Q: The target is a cytochrome c domain-containing protein from Hyphomicrobiales, with this sequence: MRVKTFGVSLALGMVISAGAAFAEAGPYSQKQAEDGKTKFNNHCAQCHRPNLAGGTGPALTGDEFKKKWAGKPVAELQTYIHEKMPQNAPGSLGDDQLDPITAFILSKNGVQPGDKDLTKDSSSAQFPK

The starting binder is this nanobody: QVQLQESGGGLEQAGDSLRLSCAASGLIPNVYMAGWFRQAPGKEREFVAYIEIDSGETYYTNSVKGRFTISRDNAKNTVYLQMNSLKPEDTAVYYCARFAPGPGSSYGIPYTYWGQGTQVTVSS

Computed backbone of the complex, before any changes:
Amino acid sequence: MRVKTFGVSLALGMVISAGAAFAEAGPYSQKQAEDGKTKFNNHCAQCHRPNLAGGTGPALTGDEFKKKWAGKPVAELQTYIHEKMPQNAPGSLGDDQLDPITAFILSKNGVQPGDKDLTKDSSSAQFPK
Amino acid sequence: QVQLQESGGGLEQAGDSLRLSCAASGLIPNVYMAGWFRQAPGKEREFVAYIEIDSGETYYTNSVKGRFTISRDNAKNTVYLQMNSLKPEDTAVYYCARFAPGPGSSYGIPYTYWGQGTQVTVSS
């Protein structure tokens, strides 16, 4: 019999909701993402649009973008941007711009903020699947 | 070659209003966004406002939100920046820009048409 069913469990599943209500802190702060929006508009929106929908450059949200980066460390995205972007001046952005910009992109892709700023040392966080 | 020409800059008092205009000398094909940037002495040029051509959607840097309004008149091929409630920190050279795919390639090489800039000075 399948108790089991039970599901019960489910009940306690709510427990989980309570216990799991400890939302895991995300890899960037909300303030950092707000700063990143400004820096994105200074350096990136010309090609990717302010809404990340893409223009002459690819979209930075949506299914194709998520498929490319899903499950990869955020550090891989940071490295790519640092080495390859902006296209007319690759490598020109320092960490003080890159980290907030990366935080902003994460915030537009469903990644929740946390209490700490994203840095190179904390960028092992993974892009959502 | 198409040129952008700003006008309307000047000396203003804090709290005053000023309207900048940016006219293009000809048609730039496939412009998808226009904008205003500003550069204060010793600082990098920073984004002030964008307007998307197709949607009309506007974006502003936080320090000007609620005070500045970007708009466009397609018939006059002109982009405007209405600057209300001016502050001394708005003092800068203001540049307009049009963003388009580069000549001969519409796919991956963006090209920015810049104006020459107009000085805005706000005294306290």

A: Every structure and binding effect described here is inferred by computation, and none has been measured.

Q: Numbering sequentially along each chain, what happens when the binder takes M33Q in CDR1, E52G in CDR2 and Y107G in CDR3?

A: This candidate is predicted to impair binding severely, and it has no reliable pose. In the parent, the best design so far, Met33 rests against target Pro50, while Glu52 and Tyr107 only graze the target. A polar glutamine may suit the proline ring poorly, and new glycines may loosen the loops, but no mutation can be blamed individually.

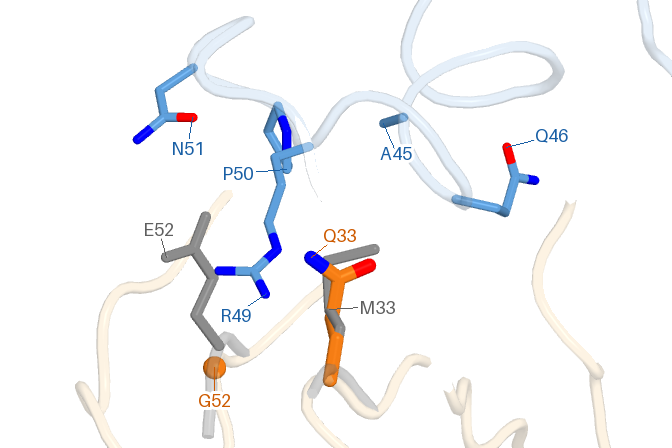
M33Q and E52G, overlaid on the parent's pose near target Arg49, Pro50 and Asn51, with old side chains gray, new ones orange and target residues blue. In every panel, a dashed line is a polar contact in that particular model; a bond that most other predictions lack is treated as absent in the text.

Q: What about E52R and E57S in CDR2, with P110D in CDR3?

A: The candidate is far inferior by the score, again without a dependable pose. Binder Pro110 lies against target Cys47, where aspartate would put a charge on a nonpolar contact. Binder Arg52 could also repel target Arg49, while Glu57 had only brushed target Asn51. These possibilities remain entangled.

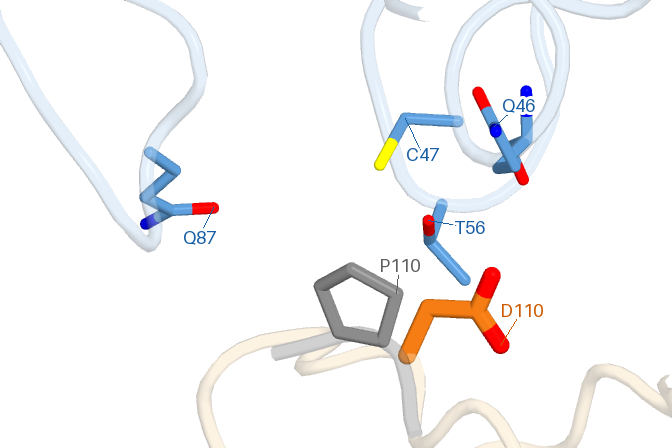
P110D, overlaid on the parent's pose, with target Gln46, Cys47, Thr56 and Gln87.

Q: And G108A alone, in CDR3?

A: Predicted binding is essentially unchanged. Binder Gly108 skims target Thr56 and Gln87. Alanine gains a backbone hydrogen bond to Thr56, but binder Pro101 stops packing on that threonine, so gain and loss may cancel. The mutation is not kept.

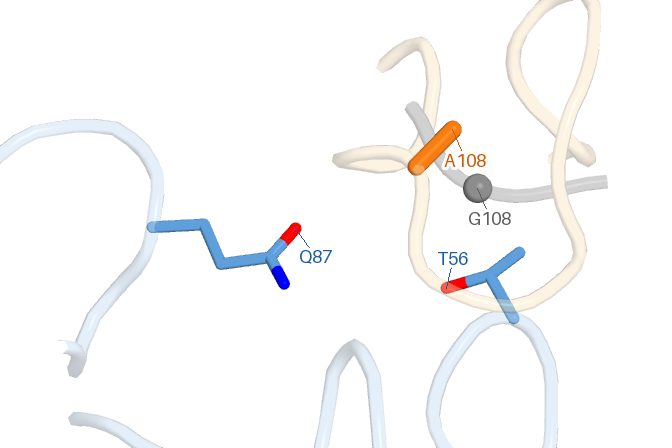
G108A beside target Thr56 and Gln87.

Q: How does Y50N in CDR2 fare?

A: By the model, it is much less likely to bind. Binder Tyr50 hydrogen-bonds to the backbone of target Asn41 and packs against Asn41, Ala45 and Pro50, bridging a helix and a loop. Asparagine probably lacks the reach and broad face to do this, and no convincing pose emerges.

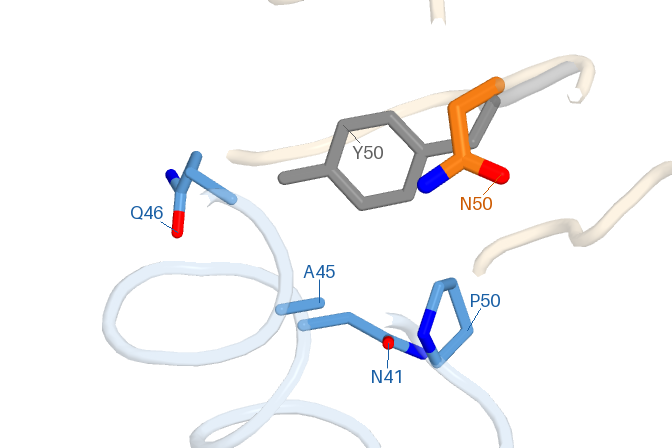
Y50N, overlaid on the parent's pose, with target Asn41, Ala45, Gln46 and Pro50.

Q: What comes of combining M33L, Y59N and F99L, one in each CDR?

A: They are predicted to impair binding greatly, leaving the pose uncertain. In the parent, Met33 and Tyr59 both lean on target Pro50, and Phe99 on target Gln46. Removing two aromatic rings and reshaping the methionine plausibly costs too much packing, though each mutation's share is unknown.

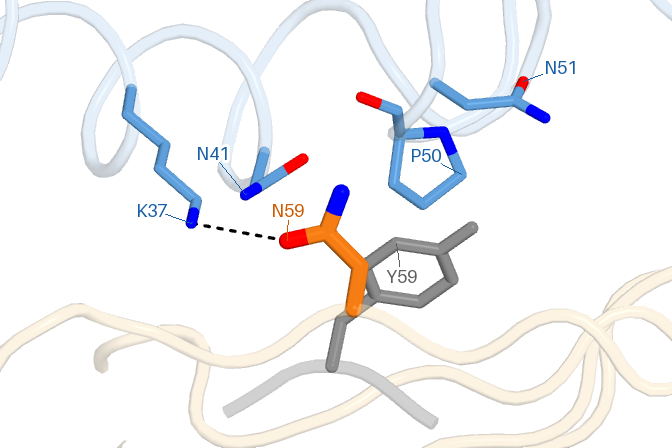
Y59N with target Lys37, Asn41, Pro50 and Asn51.

Q: Suppose the only mutation is Y59F, in CDR2?

A: The score is about level with the parent's. Phenylalanine sits against target Pro50 just as tyrosine does, suggesting that the ring makes the contact and the hydroxyl adds little. The parent keeps Tyr59.

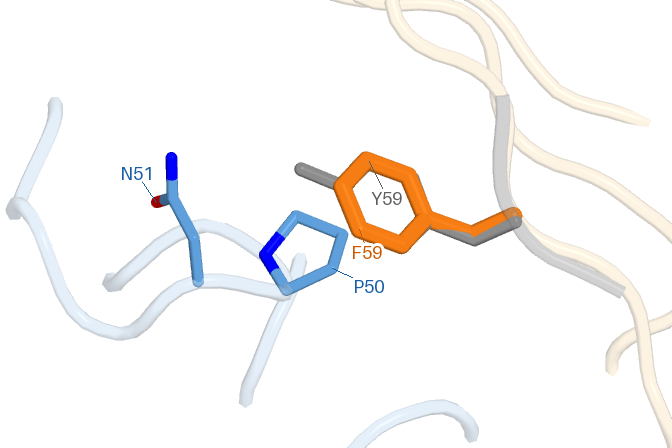
Y59F beside target Pro50 and Asn51.

Q: What does E57W do in the same loop?

A: It is predicted to impair binding, and its placement is unreliable. Binder Glu57 makes only a glancing contact with target Asn51, which hardly explains the loss. Tryptophan may be too bulky for this edge of the interface.

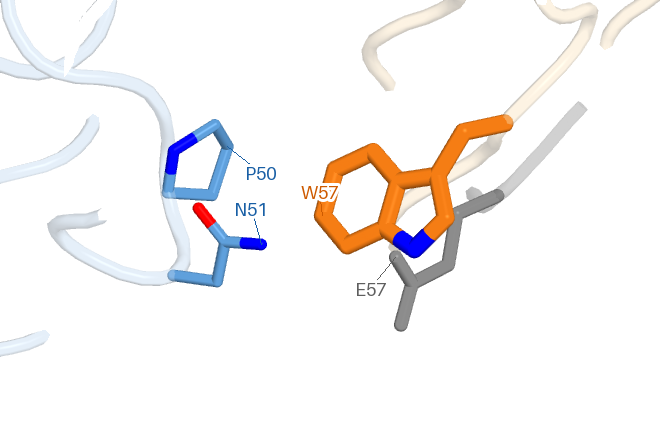
E57W near target Pro50 and Asn51.

Q: And Y107I in CDR3?

A: The model finds it about as likely to bind as the parent. Tyrosine grazes target Thr56 and isoleucine grazes target Gln87, so neither seems to contribute much. Tyr107 stays.

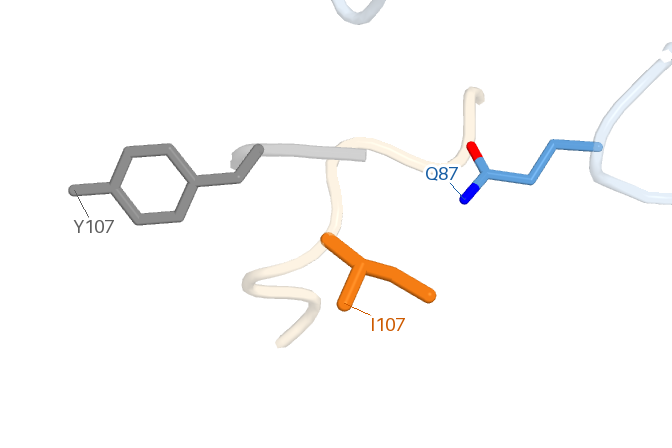
Y107I near target Gln87, with the parent overlaid on the new pose.

Q: How about F99I, also in CDR3?

A: This one is inferior by the score and lacks a trustworthy pose. Binder Phe99 packs against target Gln46. Isoleucine is also hydrophobic, but its branched shape probably cannot replace a flat ring against the glutamine.

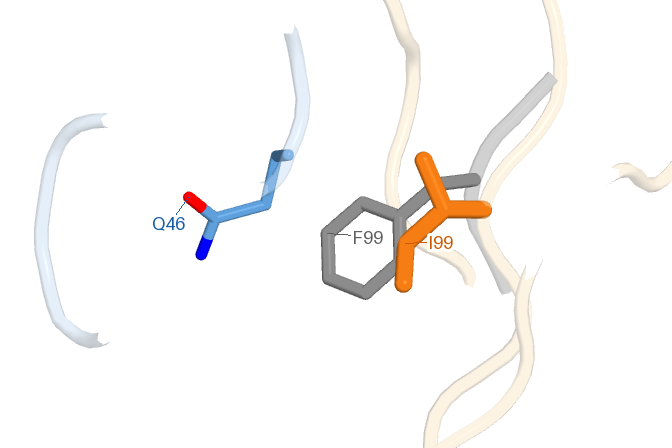
F99I beside target Gln46.

Q: What happens with P110L in that loop?

A: P110L is predicted to improve binding. Proline packs only on target Cys47, whereas leucine covers Gln46 too. A longer nonpolar side chain appears to fill the space against this helix more fully. This candidate becomes the parent.

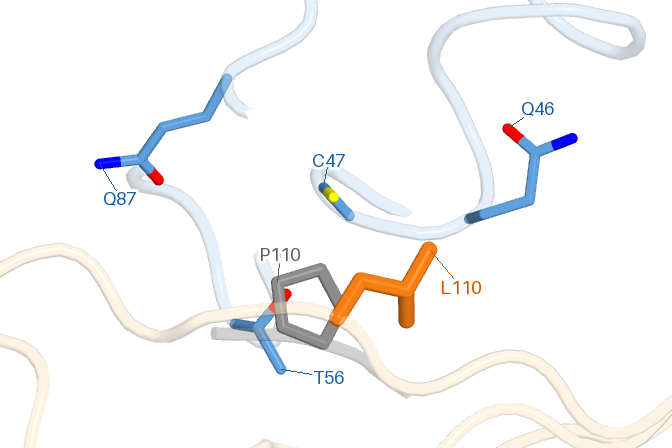
P110L with target Gln46, Cys47, Thr56 and Gln87.

Q: On that parent, what does F99Y do?

A: It makes the binder much less likely to bind, by the model, and no reliable pose is found. The ring that lay against target Gln46 is retained, so the added hydroxyl may be crowded or buried without a partner. Together with F99I, this suggests that both shape and polarity matter here.

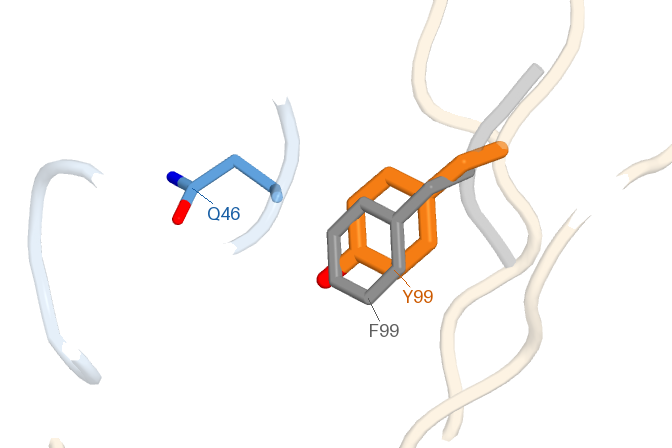
F99Y beside target Gln46.

Q: What about Y32F in CDR1, with S105R and L110M in CDR3?

A: The combination is inferior by the score. Binder Phe32 still packs on target Thr56 but loses tyrosine's hydrogen bond to the Gln46 backbone. Arg105 finds no lasting contact, where serine had brushed target Gln87. Met110 keeps Gln46 and Cys47 and adds Thr56, while binder Tyr107 settles against target Thr56 and Gly57. The lost hydrogen bond may outweigh the extra packing, but Y32F is not tested alone.

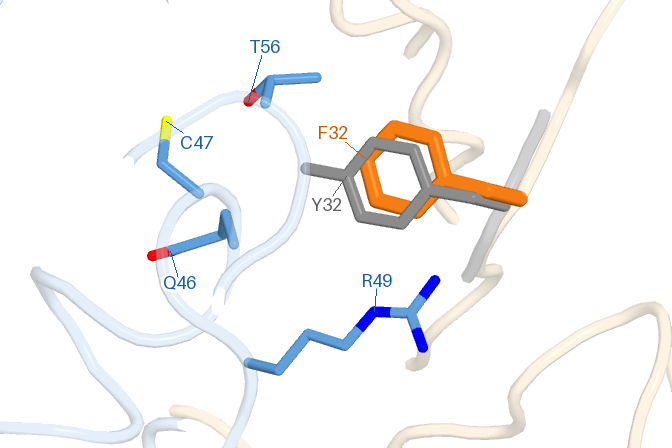
Y32F with target Gln46, Cys47, Arg49 and Thr56.

Q: And G108S in CDR3?

A: By the model, this candidate is more likely to bind, and it becomes the parent. Serine only skims target Thr56, while binder Tyr32 gains packing on target Gly55. The direct contacts do not explain the improvement. Since alanine made no difference in the starting design, the serine hydroxyl might help shape the loop.

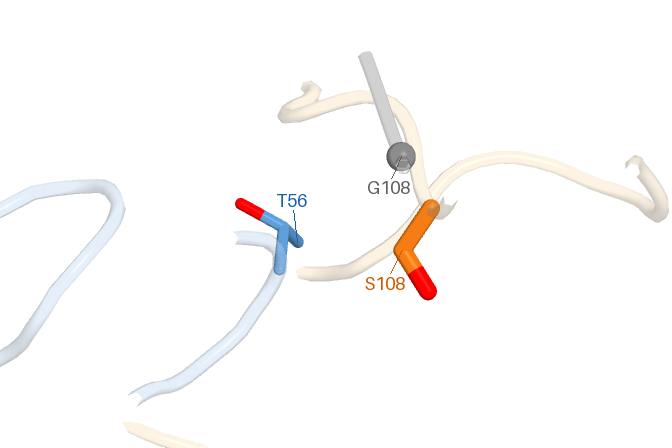
G108S beside target Thr56.

Q: How does L110D, in the same loop, compare?

A: It is predicted to impair binding sharply, with no credible pose. Leucine's packing on target Gln46 and Cys47 gives way to a short, charged side chain that is probably costly to bury. Aspartate here may therefore also have contributed to the earlier loss with P110D.

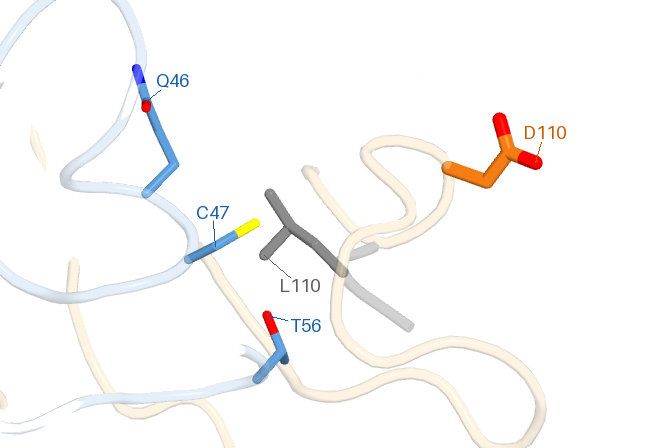
L110D, overlaid on the parent's pose, with target Gln46, Cys47 and Thr56.

Q: What follows from Y59W in CDR2, with S108H and L110I in CDR3?

A: This candidate is far inferior by the score. Binder Trp59 adds target Arg49 to its Pro50 contact, and His108 grazes Gln87 instead of Thr56. Ile110 keeps Cys47, gains Thr56 and a backbone hydrogen bond to Asn88, but leaves Gln46. Elsewhere, binder Met33 shifts from target Pro50 to Gln46, Tyr32 loses Gly55, and Tyr50 stops packing on Asn41. The new contacts seem to come at the expense of established ones, though no single mutation is isolated as the cause.

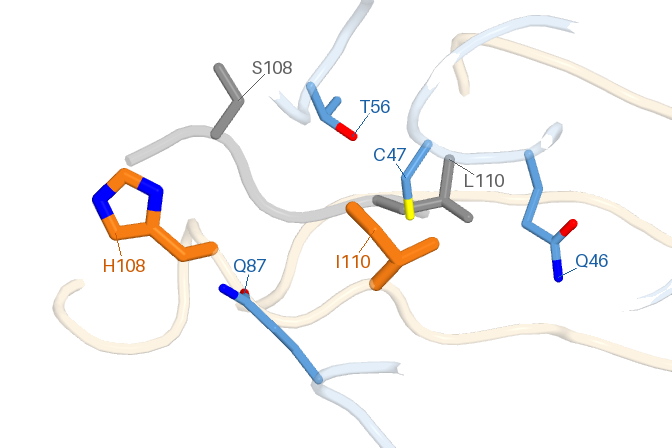
L110I and S108H with target Gln46, Cys47, Thr56 and Gln87.

Q: And P29R in CDR1, E52D in CDR2 and P101K in CDR3?

A: Together they are predicted to improve binding, and all three are kept. Binder position 29 has no stable target contact before or after. In this parent, Glu52 already forms a salt bridge with target Arg49; Asp52 preserves it, and binder Asp54 now pairs with Arg49 too. Lys101 packs on target Gly55 and Thr56, where proline only brushed Thr56. Better charge pairing and a longer reach are both plausible reasons, but the credit belongs to the set.

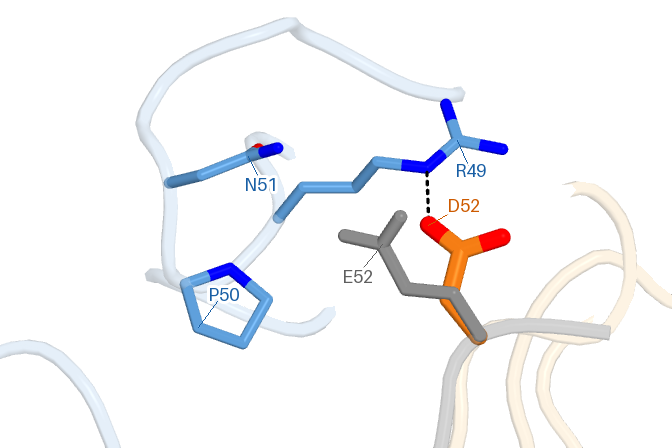
E52D with target Arg49, Pro50 and Asn51.

Q: Which design is best overall?

A: The one carrying P29R, E52D, P101K, G108S and P110L. It is far superior to the start by the score, and its interface is predicted with confidence.

Its sequence is: QVQLQESGGGLEQAGDSLRLSCAASGLIRNVYMAGWFRQAPGKEREFVAYIDIDSGETYYTNSVKGRFTISRDNAKNTVYLQMNSLKPEDTAVYYCARFAKGPGSSYSILYTYWGQGTQVTVSS

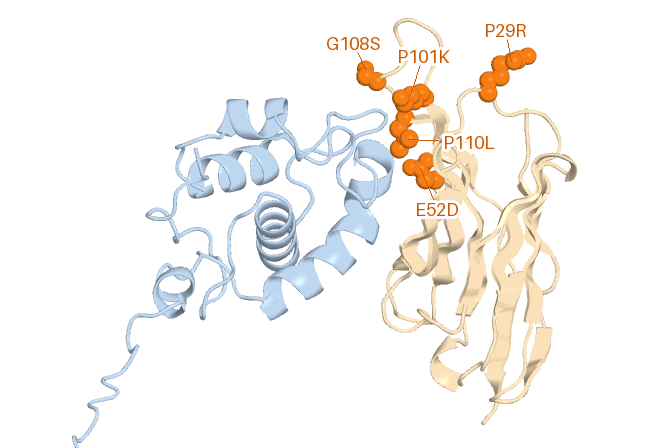
The whole final complex, with the target pale blue, the binder pale orange and side chains that differ from the start as orange spheres.

Q: What does this target want from a binder?

A: The predictions favor aromatic and nonpolar packing along the target's Asn41 to Cys47 stretch and around Pro50. Binder Tyr50 hydrogen-bonds to the Asn41 backbone and to Gln46, while framework Phe47 rests on Asn41 and Asn42. Met33 and a ring at 59, tyrosine or phenylalanine, cover target Pro50. Binder position 99 prefers phenylalanine against Gln46, and 110 prefers leucine against Gln46, Cys47 and Thr56.

On the target's loops, the favored design meets Arg49 with Asp52 and Asp54, and Gly55 and Thr56 with Lys101 and Tyr32, whose hydrogen bond to the Gln46 backbone seems worth keeping. Serine is favored at binder position 108, perhaps indirectly.

The predictions argue against shrinking binder Tyr50 to asparagine, putting isoleucine or tyrosine at 99, aspartate at 110 or tryptophan at 57, and adding contacts that displace the existing packing.